# Antibody Fv variants against a bacterial DUF5615 domain-containing protein

The target is a bacterial DUF5615 domain-containing protein: MKPRFLLDENVSLNVQTQLKRLGNEIVVLAVGDPDAPSKGTQDPEILLWLEANDFILVTENRRTMPDHLTRHYEEGHFVPGILWIRPRTSLGRIVETLFQLWLSSEHEQFLHRNEFIP

Starting Fv, with heavy (HC) and light (LC) chains each numbered sequentially: VH: EVQLVQSGAEVKKPGASVKVSCKASGYNFNLFSKHWVRQAPGQGLEWIGGIIPFFGNTYYRRKFQGRVTMTADTSTSTVYMELSSLRSEDTAVYYCARVKFGSGRRKDNGDYWGQGTLVTVSS VL: DVQVTQSPSSLSASVGDRVTITCRSSQSHKSDYGKDALSWYLHKPGKAPQLLIYDASTRESGVPDRFSGSGSGTDFTLTISSLQPEDFATYYCLQFEGMFLTFGQGTKVEIK

Predicted complex (target, then binder):
């Protein structure tokens, strides 16, 4: 199964648009989409949504999400994976990295993993 | 299956530093915080601080801020606690732990403690 | 820092006695999932602390039914309904807020 991405609220929607251009079969949602968590959804609720819907999170949120992710696991939950965008990464590099990961990887390879991108 | 194995007892002089290690096995090291707790003779349990290994985030009790440094080596699944400017009141058994914080819905969500490390600070 | 106060500091009891230990915190803390962020531990010299109760009232697997936790918000109670010889130990409540942990000062339960 190919990677299925959820873009966190603060990730540019142009990432979604450009990924779809590179491969229209790429499953990529953004927070705020009809089938995704609404904008303003709290970190614990995002994590529960990822678990229930089987999505890999793409996020810049290193301020609050690390604590909530750790607690999520300590409460007996899990996530399919999280991709952490390094500070000052350009939109083009985010898109390129996600596309290369989608080409070269399977969804299941991210299970229980934290990965910095690029 | 989950194990936390600590380094051996230490004897130190006042003013020195001590670095205690805690090697974890049997679970995904990066997904769980590790905490350090001590007990001095005749005293209660005292939380020193904790670390999230993957991110390196550390959280220290105010009393220890400036004297404690916690680090993690994800390649060896080992956390470290270094306590500097040692005093006689730092004599204690030091525990590392993966503390259970929740409902415990899954069997692999347990409470695990190392065997303890005696640190003795004496002249 | 959260203040957590246990009462009593120590007590003497006989096998078969009902024992009640209280824990009061300066602030109420809930977990990310709405549970009271309060645990109870048993500690004996030379051994690691042993979890008895988490989420204020949920018994850890393998812990005898004589141990029960109650309370909410800032006031919590550990009850041992019929004290056994192996229950003579020091008991601690532990409260957490995010990644920060605070132990009560402990309650030593001694044989009369």
């Amino acid at each position: 199964m190919k990677p299925r991405f959820l873009l966190d609220e603060n990730v540019s929607l142009n990432v979604q648009t450009q990924l779809k251009r590179l491969g229209n079969e790429i499953v990529v949602l953004a927070v705020g989409d009809p089938d995704a968590p609404s904008k303003g959804t709290q970190d614990p609720e995002i994590l529960l949504w990822l678990e229930a819907n089987d999505f890999i999170l793409v996020t810049e949120n290193r301020r609050t999400m690390p604590d909530h992710l750790t607690r999520h696991y300590e409460e007996g939950h899990f996530v399919p994976g999280i991709l952490w965008i390094r500070p000052r990464t350009s939109l083009g590099r985010i898109v390129e990295t996600l596309f290369q990961l989608w080409l070269s990887s399977e969804h299941e390879q991210f299970l229980h993993r934290n990965e910095f991108i690029p | 299956e989950v194990q936390l194995v600590q380094s051996g007892a230490e004897v130190k002089k006042p003013g020195a530093s001590v670095k205690v290690s805690c090697k974890a096995s049997g679970y995904n090291f990066n997904l769980f915080s590790k905490h350090w707790v001590r007990q001095a003779p005749g005293q209660g349990l005292e939380w020193i601080g904790g670390i999230i290994p993957f991110f390196g985030n550390t959280y220290y009790r105010r009393k220890f801020q400036g004297r404690v440094t916690m680090t993690a080596d994800t390649s060896t699944s080992t956390v470290y606690m270094e306590l500097s400017s040692l005093r006689s009141e730092d004599t204690a058994v030091y525990y590392c732990a993966r503390v259970k914080f929740g409902s415990g819905r899954r069997k692999d969500n347990g409470d695990y403690w190392g065997q303890g490390t005696l640190v003795t600070v004496s002249s | 820092d959260v203040q957590v106060t246990q009462s009593p500091s120590s007590l003497s009891a006989s096998v078969g006695d009902r024992v009640t230990i209280t824990c009061r915190s300066s602030q109420s803390h809930k977990s990310d999932y709405g549970k009271d962020a309060l645990s109870w531990y048993l500690h004996k010299p030379g051994k690691a602390p042993q979890l008895l109760i988490y989420d204020a009232s949920t018994r850890e697997s393998g812990v005898p039914d004589r141990f029960s936790g109650s309370g909410s918000g800032t006031d919590f109670t550990l009850t041992i309904s019929s004290l056994q010889p192996e229950d003579f130990a020091t008991y601690y409540c532990l409260q957490f807020e995010g990644m920060f942990l605070t132990f009560g000062q402990g309650t030593k339960v001694e044989i009369k």

All structures and outcomes here are computed predictions, and no binding has been measured.

## Round 1: HC Ser33Gln/Phe54Asn/Arg106Gln

Predicted affinity is about the same as for the starting design. In CDR-H1, HC Gln33 trades a side-chain hydrogen bond to target Glu74 for one to Arg71. In CDR-H3, HC Gln106 adds a bond to the backbone of target His77. In CDR-H2, HC Asn54 gives up nearly all of phenylalanine's packing against target Asn114 and Phe116. Gains and losses may cancel, and the start remains the running best.

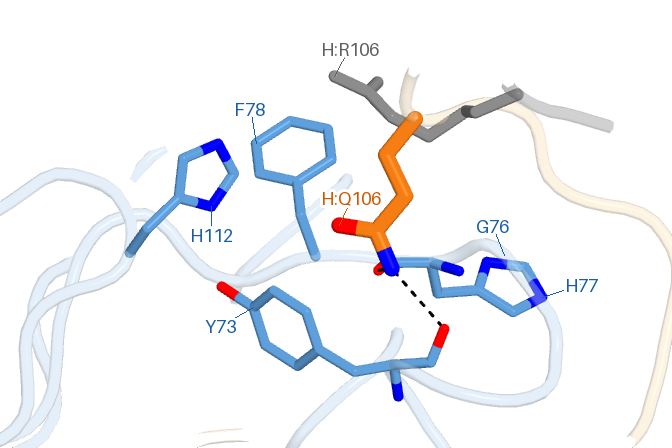
HC Arg106Gln near target Gly76, His77 and Phe78, with the old side chain overlaid in gray, the new one in orange and the target in blue. Dashes in these pictures mark polar contacts in a single prediction; the description keeps to bonds found in a majority of the models.

## Round 2: HC Phe32Trp/Tyr59Thr/Gly102Met

This variant greatly underperforms in silico and is dropped. Beforehand, HC Phe32 rests against target Tyr73 and Glu74, HC Tyr59 hydrogen-bonds to target Asp67, and HC Gly102 skims target Glu74 and Glu75. Tryptophan and methionine may crowd this helix, and threonine may be too short to reach the aspartate. The variant cannot be placed reliably on the target, so these ideas remain conjecture.

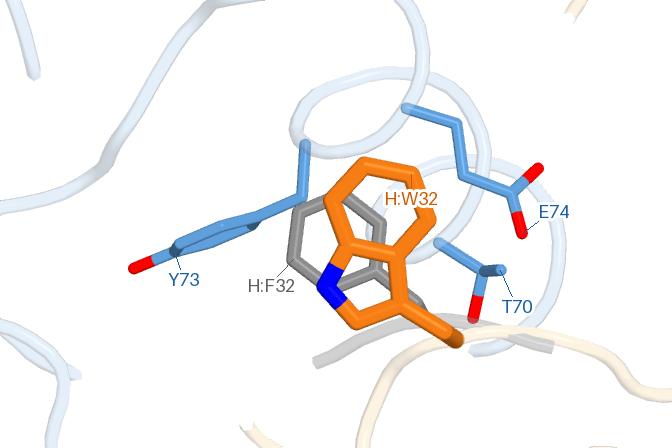
HC Phe32Trp with target Thr70, Tyr73 and Glu74.

## Round 3: HC Leu31Ile/Arg106Asn

Predicted affinity is much higher, and this pair becomes the running best. HC Ile31 keeps leucine's contacts with target Tyr73 and His112 and adds a backbone hydrogen bond to Thr70. Where HC Arg106 only leans on target Gly76, asparagine lies along the Gly76–Phe78 loop and bonds to the backbones of Gly76 and His77. A short amide plausibly suits this exposed main chain, though the two changes share the credit.

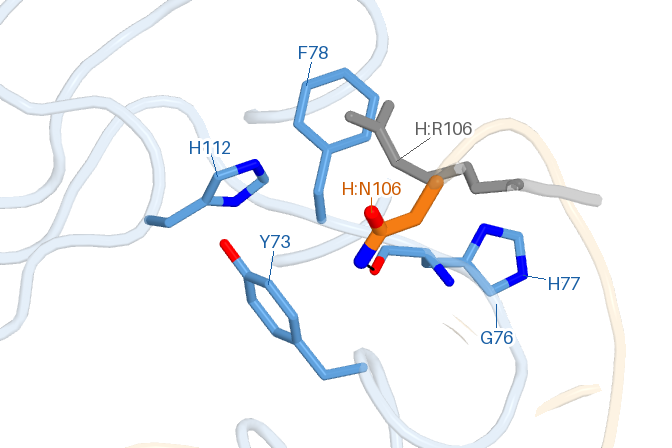
HC Arg106Asn, overlaid beside target Gly76, His77 and Phe78.

## Round 4: HC Phe54Tyr

The change is computed to be unfavorable and is not kept. HC Phe54 contacts target Trp84, Asn114, Glu115 and Phe116, all in strands, whereas tyrosine retains only Asn114 and Phe116. The added hydroxyl probably fits this partly aromatic patch poorly. A new hydrogen bond from HC Asn57 to target Asp67 does not compensate.

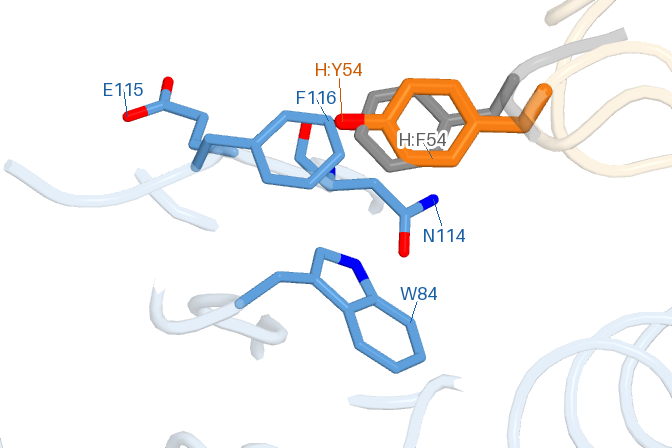
HC Phe54Tyr with target Trp84, Asn114, Glu115 and Phe116.

## Round 5: HC Ile31Leu/Tyr59Phe/Gly104Asn

With these changes predicted affinity is much lower, so the running best stands. HC Leu31 keeps only its contact with target Tyr73, and HC Phe59 lacks the hydroxyl that bonds to target Asp67. HC Asn104 finds no stable partner, while HC Phe101, Ser103 and Arg105 lose their backbone bonds to target Glu74, Glu75 and Gly76. Glycine, itself scarcely in contact, may permit the loop shape that this pairing needs.

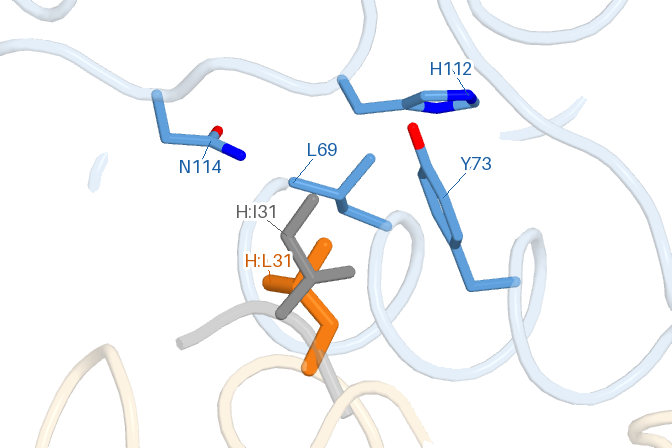
HC Ile31Leu with target Leu69, Tyr73, His112 and Asn114.

## Round 6: HC Phe101Arg

Arginine outperforms phenylalanine in silico and is carried forward. HC Arg101 preserves the packing against target Arg71 and Glu74 and the backbone bond to Glu74, then adds a salt bridge to Glu74 and contact with Glu75. A long, positive side chain appears well matched to this acidic helix end. Nearby, LC Asp32 exchanges a hydrogen bond to target His68 for a salt bridge with Arg71.

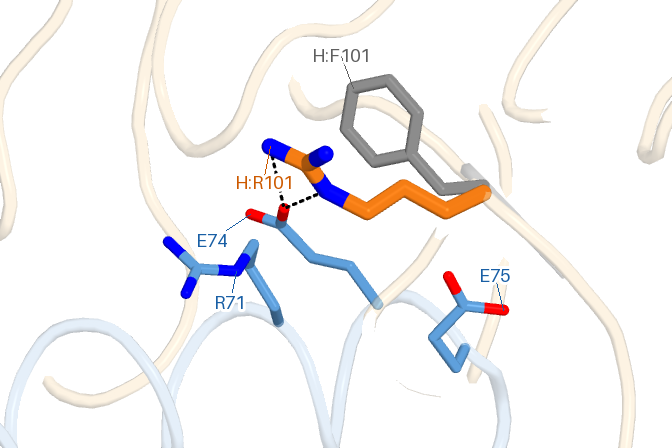
HC Phe101Arg with target Arg71, Glu74 and Glu75.

## Round 7: HC Phe54Leu/Arg105Gly

The pair is computed to be roughly neutral and is set aside. HC Leu54 holds target Trp84 and Asn114 but releases Glu115 and Phe116. HC Gly105 loses arginine's backbone bond to target Gly76 and its contact with Phe78. New interactions may offset this, including a backbone bond from HC Gly104 to target Glu75.

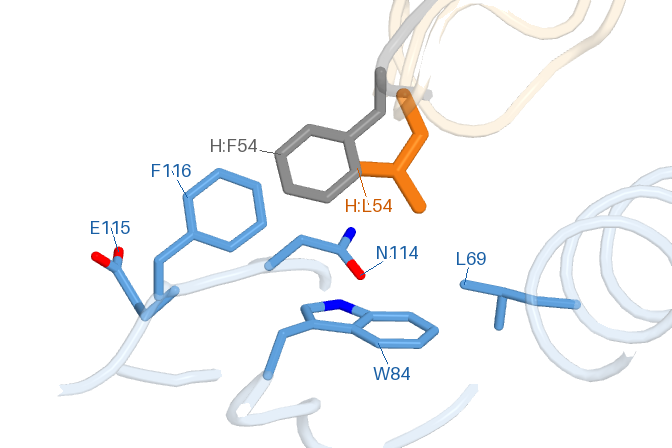
HC Phe54Leu with target Trp84, Asn114, Glu115 and Phe116.

## Round 8: HC Phe32Tyr/Lys34Ile

Predicted affinity hardly moves, and neither change is kept. HC Tyr32 stays against target Tyr73 but loses phenylalanine's contact with Glu74, which suggests that contact is dispensable. HC position 34 makes no lasting contact with the target as either lysine or isoleucine.

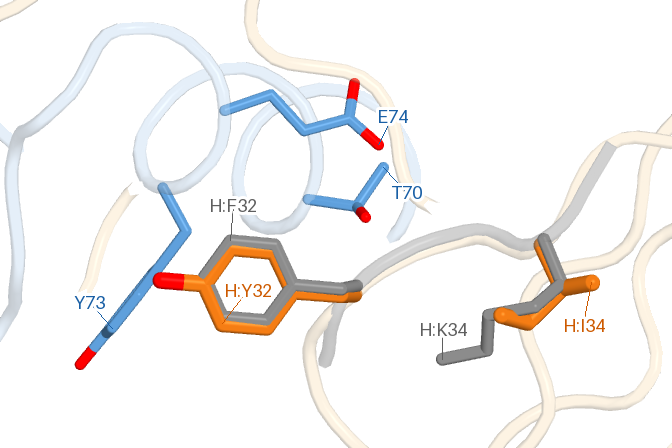
HC Phe32Tyr/Lys34Ile with target Thr70, Tyr73 and Glu74.

## Round 9: HC Asn109Gln/LC Asp32Tyr

This combination underperforms the running best in silico and is discarded. The longer HC Gln109 loses asparagine's hydrogen bond to the backbone of target Glu74. LC Tyr32 covers more surface and bonds to target His68 and Glu75, but forfeits aspartate's salt bridge with Arg71. The lost polar interactions may be worth more than the added packing, although either change could be responsible.

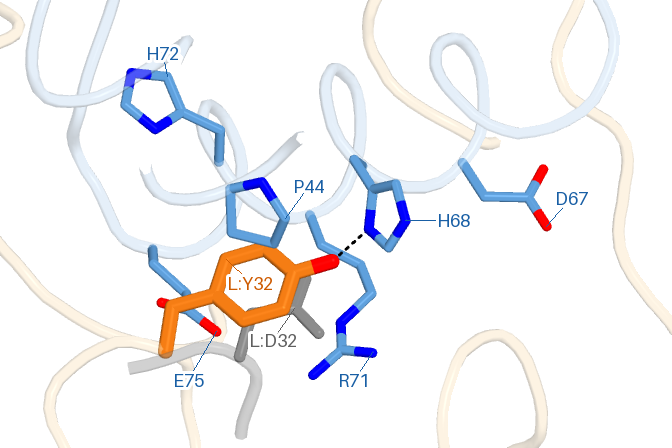
LC Asp32Tyr with target Pro44, His68, Arg71 and Glu75.

## Round 10: HC Gly102Ala

Alanine performs about as well as glycine in silico, so glycine stays. HC Ala102 keeps the backbone bond to target Glu74 and gains contact with Glu75, while HC Ser103 loses its backbone bond to target Glu75. There seems to be room for a methyl group, without net benefit.

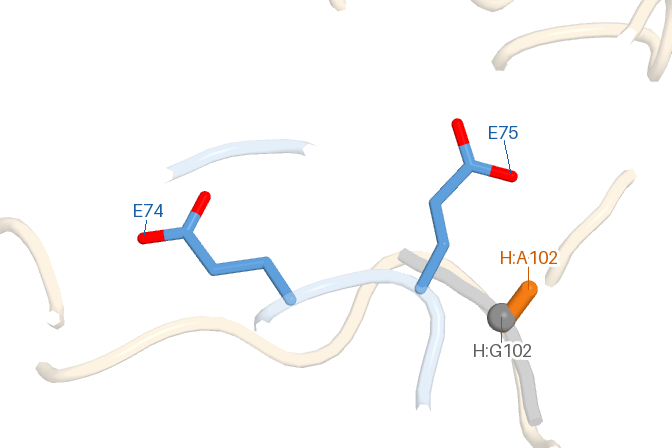
HC Gly102Ala with target Glu74 and Glu75.

## Round 11: HC Ile31Gln

Predicted affinity is essentially unchanged, and isoleucine is retained. HC Gln31 still lies against target Tyr73, and a hydrogen bond to the target His112 backbone replaces the one to Thr70. The position apparently accepts a polar side chain that preserves the tyrosine contact.

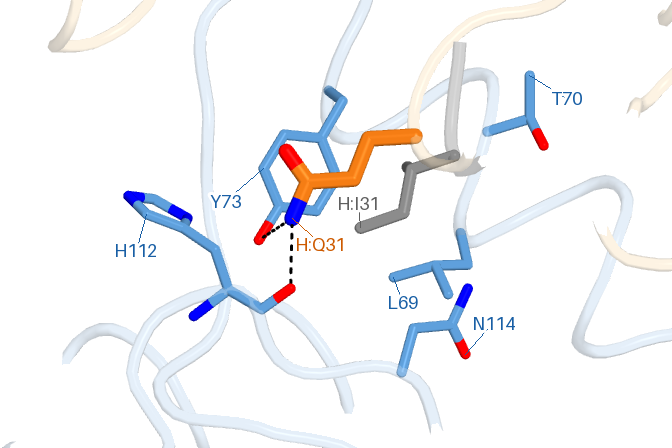
HC Ile31Gln with target Thr70, Tyr73, His112 and Asn114.

## Round 12: HC Phe32Arg/Asn57Tyr/Val99Tyr

Together these changes are computed to be favorable, and all enter the running best. HC Asn57 only grazes target Pro66 and Asp67, whereas tyrosine sits against Pro66 and hydrogen-bonds to the backbone of Arg62. HC Arg32 keeps target Tyr73 but not Glu74, and HC Tyr99, like valine, hardly meets the target. The longer reach of HC Tyr57 is the most evident explanation, but no variant tests it alone.

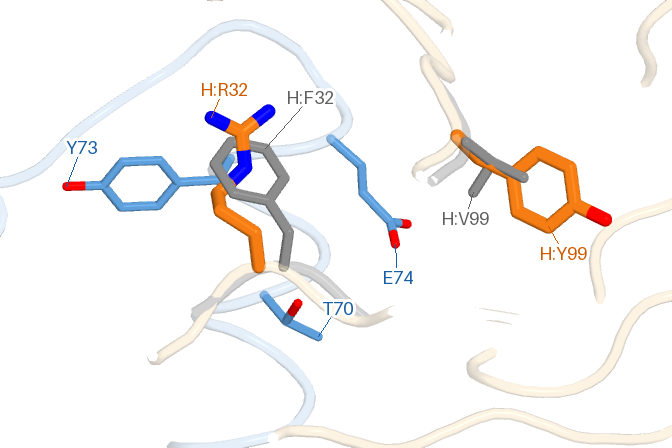
HC Phe32Arg/Val99Tyr with target Thr70, Tyr73 and Glu74.

## Round 13: HC Tyr59Leu/Arg101Tyr/Gly104Asp

Predicted affinity is far lower, and the set is dropped. HC Leu59 loses hold of target Asp67, and HC Tyr101 loses both the salt bridge and the backbone bond to target Glu74. HC Asp104 has no stable contact and brings negative charge toward an acidic region. As in round 5, the backbone bonds from HC Ser103 and Arg105 disappear.

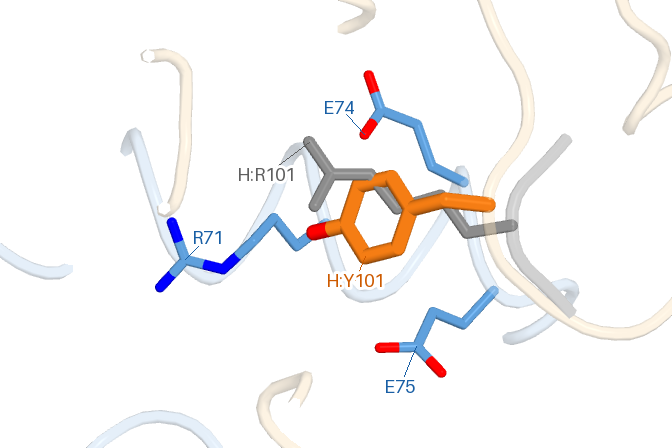
HC Arg101Tyr with target Arg71, Glu74 and Glu75.

## Round 14: HC Phe54Leu/Ser103Thr/Gly104Ile

These changes are computed to be strongly unfavorable, leaving the running best in place. HC Leu54 keeps only target Trp84 and Phe116, HC Thr103 loses serine's backbone bond to target Glu75, and HC Ile104 merely brushes target Gly76. Since HC Leu54 is tolerated in round 7, suspicion falls on the adjacent β-branched residues, which may restrict the CDR-H3 backbone.

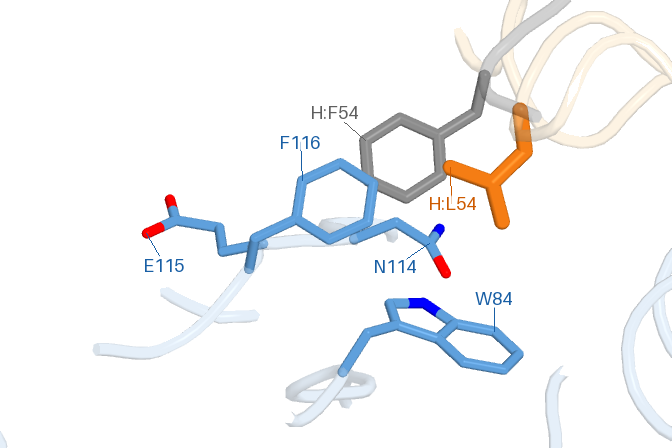
HC Phe54Leu beside target Trp84, Asn114, Glu115 and Phe116.

## HC Leu31Ile/Phe32Arg/Asn57Tyr/Val99Tyr/Phe101Arg/Arg106Asn

The best design overall combines rounds 3, 6 and 12. Its predicted affinity is much higher than that of the start, and its interface is modelled with confidence.

Final sequence: VH: EVQLVQSGAEVKKPGASVKVSCKASGYNFNIRSKHWVRQAPGQGLEWIGGIIPFFGYTYYRRKFQGRVTMTADTSTSTVYMELSSLRSEDTAVYYCARYKRGSGRNKDNGDYWGQGTLVTVSS VL: DVQVTQSPSSLSASVGDRVTITCRSSQSHKSDYGKDALSWYLHKPGKAPQLLIYDASTRESGVPDRFSGSGSGTDFTLTISSLQPEDFATYYCLQFEGMFLTFGQGTKVEIK

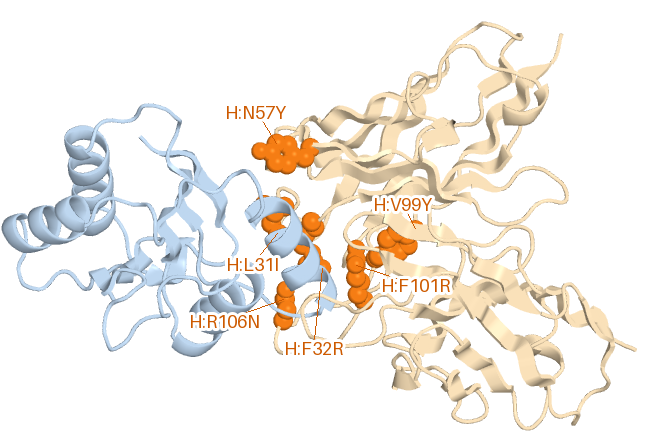
The final complex, with the target in pale blue, the binder in pale orange and side chains that differ from the start as orange spheres.

The predictions favor a CDR-H3 that pairs backbone to backbone with target Glu74–Gly76, with a positive side chain at HC 101 for target Glu74 and probably a short amide at HC 106. They also favor hydrophobic residues at HC 54 and 55 against target Trp84 and Phe116, and a side chain at HC 31 that covers target Tyr73. Evidence from combined changes supports tyrosine at HC 57 for target Arg62 and Pro66, tyrosine at HC 59 for target Asp67, and aspartate at LC 32 for target Arg71.

The predictions argue against tyrosine at HC 54 and against replacing HC Tyr59 or Gly104. Every variant lacking either of those two residues fares much worse in silico, although neither is changed alone.